# Editing a nanobody against a DUF1330 domain

The surface this nanobody covers is a helix and the neighbouring strands of a DUF1330 domain-containing protein from Actinomycetota. It offers nonpolar side chains bordered by glutamines and an arginine. All structures and binding effects here are computed, not measured in a laboratory.

Target sequence: MATLVVLSTPRVGEEEALQTYVQQVMPLLVGAGGTVVKRVGITDVVAGSPGPGFVFVMDFEKVTTIQDVFRSPAYAALIPVRDRGFERMEILITEDLPSTGG

Starting nanobody: QVQLVESGGGLVQAGGSLRLSCAASGAAFSIDWFTWFRQAPGKEREFVAAVQWTTGTTTYLPSVKGRFTISRDNAKNTVYLQMSSLKPEDTAVYYCGGFRFSPGDPFDFSVYWGQGTQVTVSS

Computed backbone of the complex, before any changes:
Amino acid sequence: MATLVVLSTPRVGEEEALQTYVQQVMPLLVGAGGTVVKRVGITDVVAGSPGPGFVFVMDFEKVTTIQDVFRSPAYAALIPVRDRGFERMEILITEDLPSTGG
Amino acid sequence: QVQLVESGGGLVQAGGSLRLSCAASGAAFSIDWFTWFRQAPGKEREFVAAVQWTTGTTTYLPSVKGRFTISRDNAKNTVYLQMSSLKPEDTAVYYCGGFRFSPGDPFDFSVYWGQGTQVTVSS
Repeated sequence: MATLVVLSTPRVGEEEALQTYVQQVMPLLVGAGGTVVKRVGITDVVAGSPGPGFVFVMDFEKVTTIQDVFRSPAYAALIPVRDRGFERMEILITEDLPSTGG
Repeated sequence: QVQLVESGGGLVQAGGSLRLSCAASGAAFSIDWFTWFRQAPGKEREFVAAVQWTTGTTTYLPSVKGRFTISRDNAKNTVYLQMSSLKPEDTAVYYCGGFRFSPGDPFDFSVYWGQGTQVTVSS
């Protein structure tokens, strides 16, 4: 089981580009088998500097599935509109940690 | 109440062609993107193609680009996938999907799926 975690800060005044990016990337992610786990707004930052914005979490079967989406030409075509719509974006590919019983 | 119904699947020889249809009903005018996905036995579901309903903008899986064409017919609320130069590795159940995005929250969306149509490409 693998998990995509995205921390993002929208760029003020670029709501159209943000909407375009989200509407175009979601079919790629859902189509690869991603399931939305959580989407939340950041209210407070206790420590660190992620910036204001959102946290978005999706589960996938394998790490390589997520990697293939973000390495695809279809995703590459979205990078300009992503960078226009978001001031900051951190895209993290993770996998389950081993059980402590082992 | 959005309902998507696929048709046009079947058995075809390698090198052949098929046209899949996805007929939309209910509140289908609220769908922003129509998509085709496929899933072969024992494989993950794979994105194939998408079309934005209002603009006609299209996106393709690289391995099908040039062989498959997604299109729309606004008058019939129908999306098509024209498949040509078919290969045995294209064998899968093909699913039509629809995405509706909430105007106030870009990460809040609804997904609608059809039941799927089987495409089998023989050697």

Residues are numbered sequentially along each chain, not by an antibody scheme. Each variant is built on and compared with the current lead, initially the starting nanobody.

## 1. R100E and P106A

Together, R100E and P106A in CDR3 are predicted to boost binding, and the variant becomes the current lead. Ala106 keeps proline's contact with target Val22 and adds a backbone hydrogen bond to target Gln19, perhaps because alanine has the amide hydrogen that proline lacks. Binder Gly104 also bonds to Gln19, and binder Trp113 meets target Gly31. Position 100 makes no lasting contact before or after, and neither edit can be credited alone.

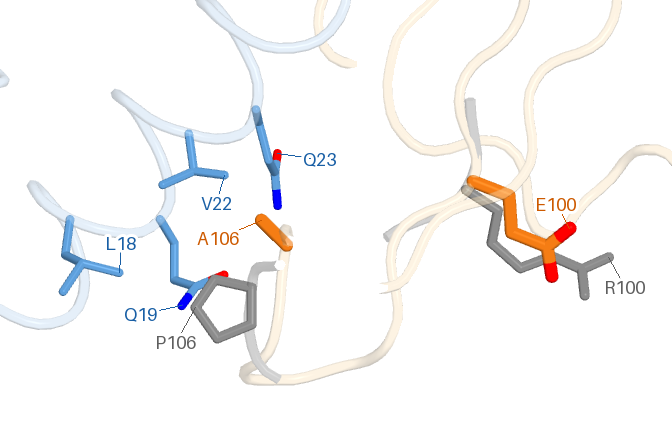
P106A and R100E near target Leu18, Gln19, Val22 and Gln23, with old side chains gray, new ones orange and target residues blue. These views use one predicted model apiece and draw its polar contacts as dashes; only those that persist from model to model count as bonds in the text.

## 2. T35I

T35I in CDR1 ranks far worse and is dropped. Thr35 rests against target Pro27, whereas the isoleucine variant cannot be placed reliably on the target. The larger side chain may crowd the proline ring.

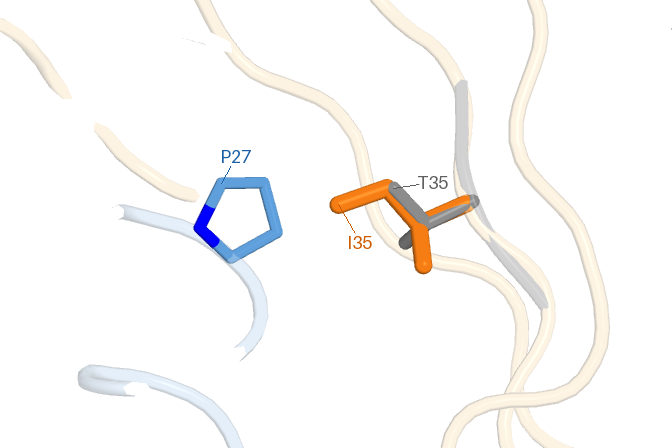
T35I beside target Pro27, with the variant overlaid on the earlier pose.

## 3. F101L

F101L in CDR3 is predicted to diminish binding sharply, so Phe101 stays. Its ring lies against target Gln23 and Met26, and with leucine no dependable complex emerges. Nonpolar character alone appears insufficient here.

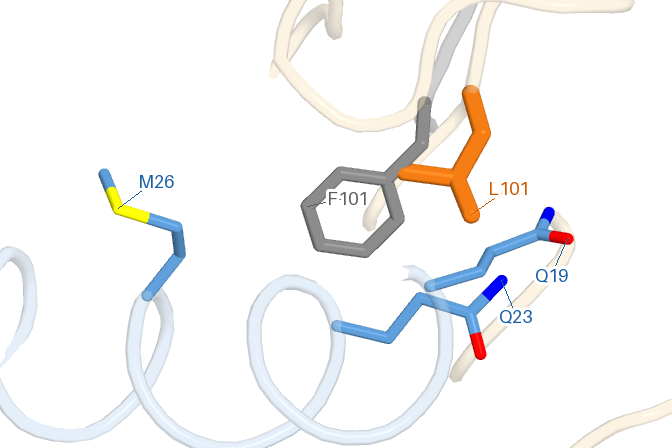
F101L with target Gln19, Gln23 and Met26.

## 4. F101N

F101N ranks far worse and is set aside, its pose uncertain. Asparagine is small and polar, a poor partner for target Met26. Both replacements remove a broad, flat ring, which is probably what this site needs.

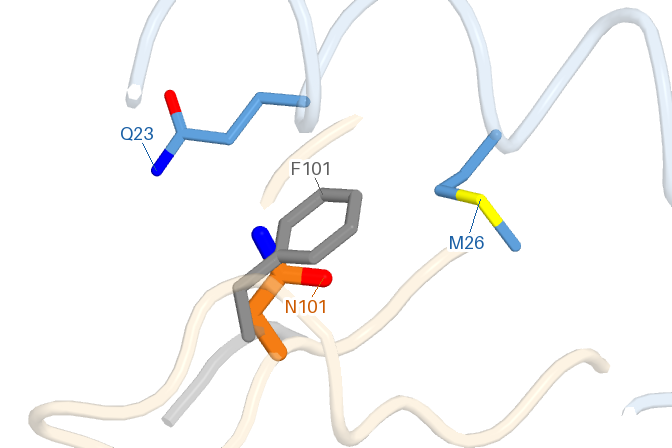
F101N next to target Gln23 and Met26.

## 5. F99M

With F99M in CDR3, predicted binding diminishes greatly, and the current lead stands. Phe99 covers target Pro27 and Val30, while methionine yields no trustworthy placement. A flexible chain may cover this patch less well than a rigid ring.

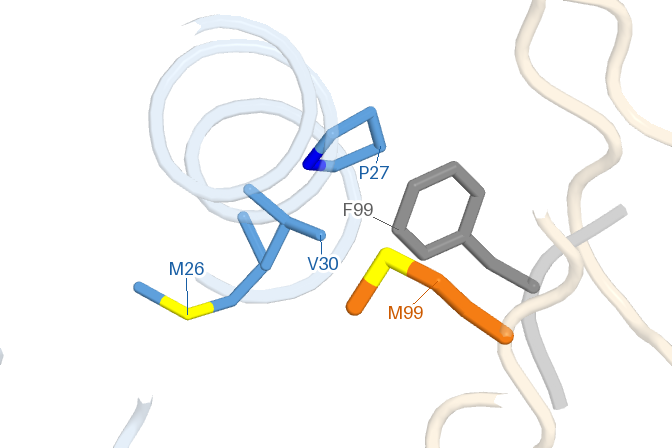
F99M facing target Met26, Pro27 and Val30.

## 6. F107W and S110K

The CDR3 pair F107W and S110K ranks better and is carried forward. Trp107 retains phenylalanine's contacts with target Val22, Met26, Arg39 and Phe56, and also reaches Phe86. Its larger ring plausibly fills this mostly nonpolar site more completely. Neither Ser110 nor Lys110 consistently touches the target, though a contribution from that edit is not excluded.

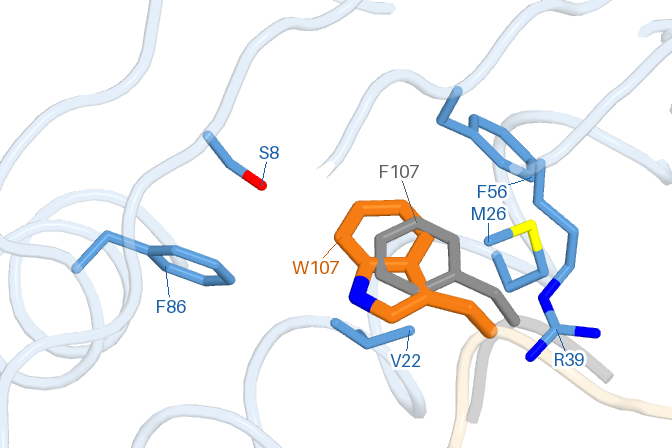
F107W among target Ser8, Val22, Met26, Arg39, Phe56 and Phe86.

## 7. D32R and D108E

Combining D32R in CDR1 with D108E in CDR3 is predicted to diminish binding severely, and neither is kept. Asp32 only grazes target Gln23, as Asp108 does target Arg39. Such light contacts do not explain why the variant lacks a reliable pose, although D32R, a charge reversal, is the more drastic change.

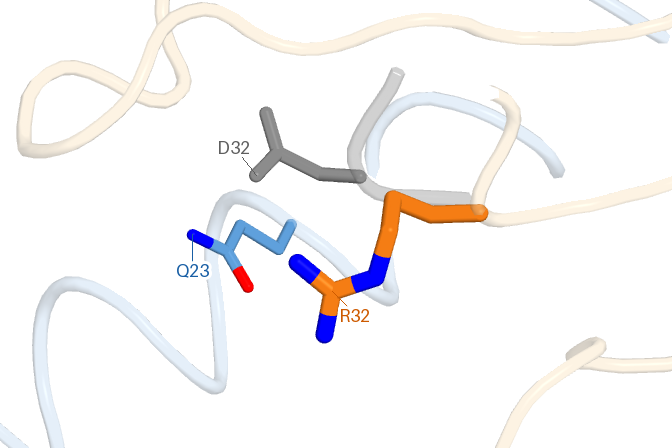
D32R close to target Gln23.

## 8. F99D and D108Q

F99D with D108Q ranks far worse and is discarded, with no convincing complex predicted. The first edit puts a charge where a ring covered target Pro27 and Val30; the second removes a negative charge near target Arg39. Either could hurt, but variant 5 suggests that losing Phe99 is enough.

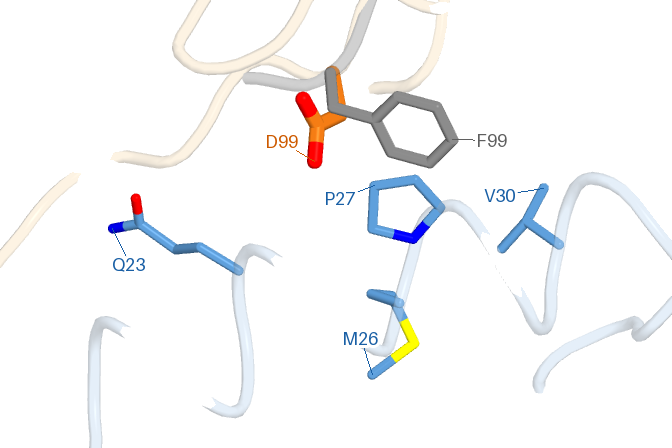
F99D overlaid on the earlier pose, near target Gln23, Met26, Pro27 and Val30.

## 9. D108H and F109I

The variant carrying D108H and F109I in CDR3 ranks far worse, leaving the current lead in place. Its position on the target is unresolved. Isoleucine may be unable to span target Met26, Val30 and Val36 as Phe109 does, and histidine lacks aspartate's attraction to target Arg39.

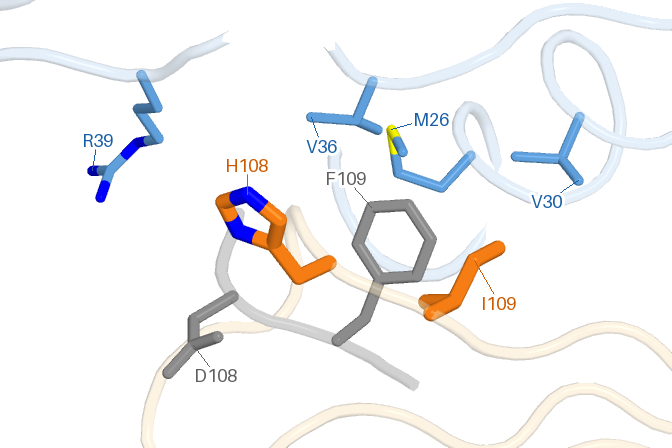
F109I and D108H with target Met26, Val30, Val36 and Arg39.

## 10. G104S and F109Y

G104S and F109Y in CDR3 are predicted to diminish binding greatly and are not retained. The variant finds no well-defined pose. Serine may restrict the backbone shape that lets Gly104 bond to target Gln19, or tyrosine's hydroxyl may sit poorly in the nonpolar site of Phe109.

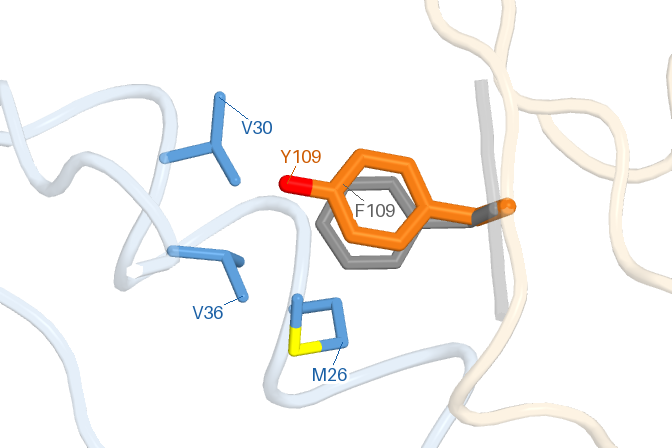
F109Y against target Met26, Val30 and Val36.

## 11. Q52L

Q52L in CDR2 ranks worse, so the current lead keeps glutamine. Gln52 brushes target Gln23, while Leu52 makes no persistent contact. In this setting, leucine seems to give up a polar group without gaining any packing.

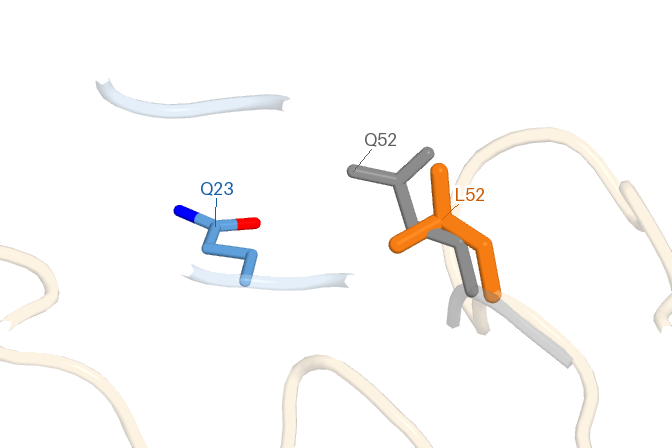
Q52L near target Gln23.

## 12. W33T and T54K

W33T in CDR1 and T54K in CDR2 together are predicted to boost binding, giving a new current lead. Trp33 lay against target Gln24; the smaller Thr33 lightly touches target Gln23 and Pro27. Binder Gln52 now hydrogen bonds to Gln23 and Gln24, possibly using space the tryptophan vacates. Position 54 remains without a regular contact, and the edits' effects are not separated. The gain comes despite binder Glu44 losing its hold on target Thr65, and Gly104 its bond to target Gln19.

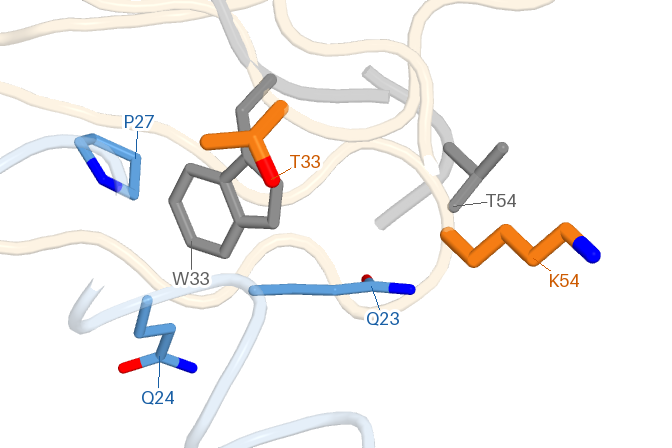
W33T and T54K, with target Gln23, Gln24 and Pro27.

## 13. F109W and V111A

F109W plus V111A in CDR3 ranks far worse and is abandoned, with no credible binding arrangement. Tryptophan may be too large for the site formed by target Met26, Val30 and Val36. Alanine also shortens a side chain that skimmed Val30, so the cause remains open.

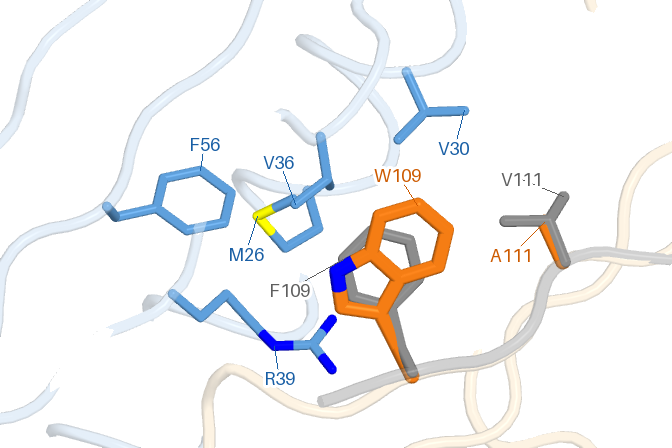
F109W and V111A beside target Met26, Val30, Val36, Arg39 and Phe56.

## 14. Q52L

Q52L, now made alongside Thr33 and Lys54, ranks better and joins the current lead. Leucine trades glutamine's hydrogen bonds for packing against target Thr20, Gln23 and Gln24. Binder Thr33 gains a hydrogen bond to the Gln23 backbone, and binder Phe101 reaches target Val22. The contrast with variant 11 suggests that leucine can reach the helix only once the bulky Trp33 is gone.

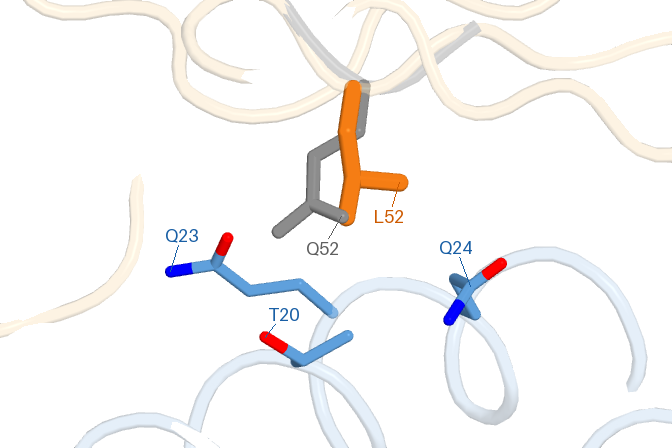
Q52L alongside target Thr20, Gln23 and Gln24.

## 15. V111L

V111L in CDR3 is predicted to boost binding and is adopted. Val111 has no stable contact in the current lead, while the longer leucine just reaches target Val30. Binder Phe37 also meets Val30, and binder Thr59 hydrogen bonds to target Gln24, although Thr33 leaves target Pro27 and Phe101 leaves target Val22. The benefit may come from a small resettling of the whole interface.

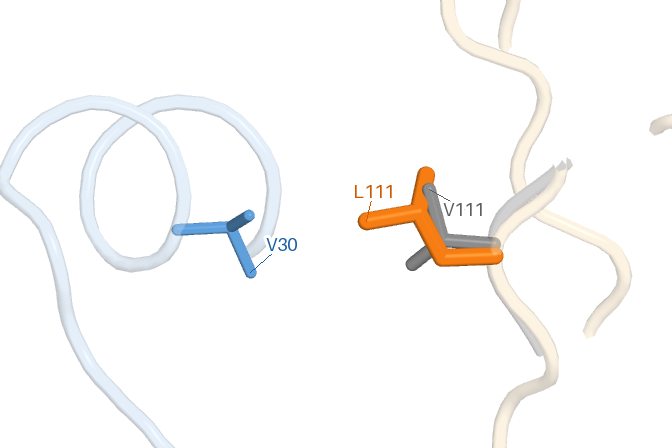
V111L near target Val30.

## 16. T55S and D108E

T55S in CDR2 with D108E ranks about the same, so the current lead is unchanged. Glu108 preserves aspartate's packing and salt bridge with target Arg39. Position 55 has no sustained contact either way, and binder Ala106 loses touch with target Val22. Tolerance of glutamate here points to D32R as the problem in variant 7, though the backgrounds differ.

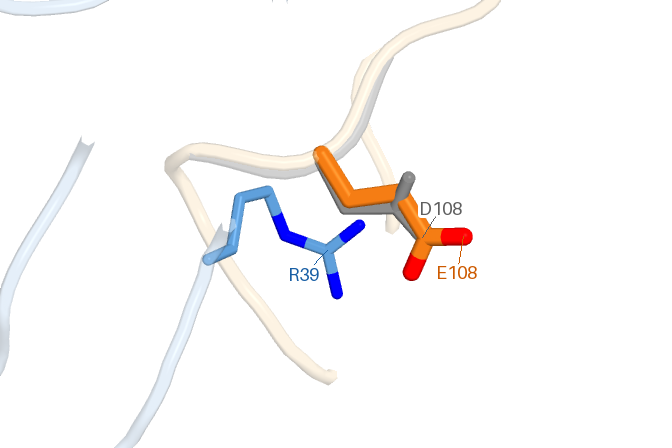
D108E next to target Arg39.

## The final design and what the target favors

Variant 15 is the best overall. It carries W33T, Q52L, T54K, R100E, P106A, F107W, S110K and V111L, ranks far better than the start, and has a confidently predicted interface.

Final nanobody: QVQLVESGGGLVQAGGSLRLSCAASGAAFSIDTFTWFRQAPGKEREFVAAVLWKTGTTTYLPSVKGRFTISRDNAKNTVYLQMSSLKPEDTAVYYCGGFEFSPGDAWDFKLYWGQGTQVTVSS

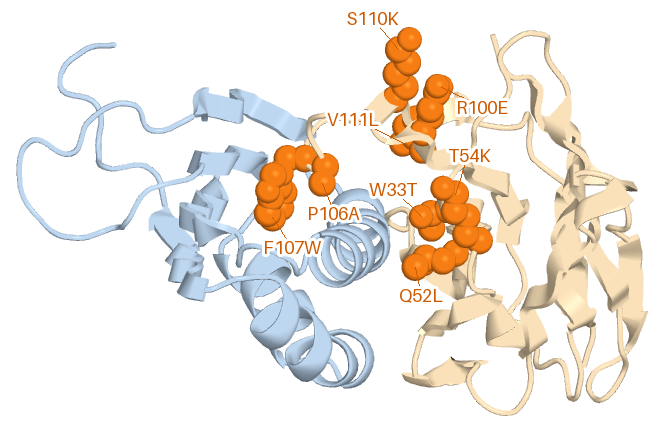
The final complex, with the target pale blue, the binder pale orange and side chains that differ from the start as orange spheres.

The predictions favor an aromatic CDR3 gathered around target Met26. Binder Phe99 covers Pro27 and Val30, Phe101 meets Gln23, and Phe109 spans Val30 and Val36. Trp107 extends from Val22 to Phe56, Phe86 and Met89.

Around this core, they favor a small threonine at binder position 33 paired with leucine at 52, threonine at 35, and leucine at 111. Binder Asp105 and Asp108 form salt bridges with target Arg39, and glutamate appears equally acceptable at 108.

The predictions argue against giving up the rings at binder positions 99 and 101, placing isoleucine at 35, or introducing Leu52 while Trp33 remains. Replacing Phe109 or reversing the charge at 32 also looks risky, although those edits appear only in pairs.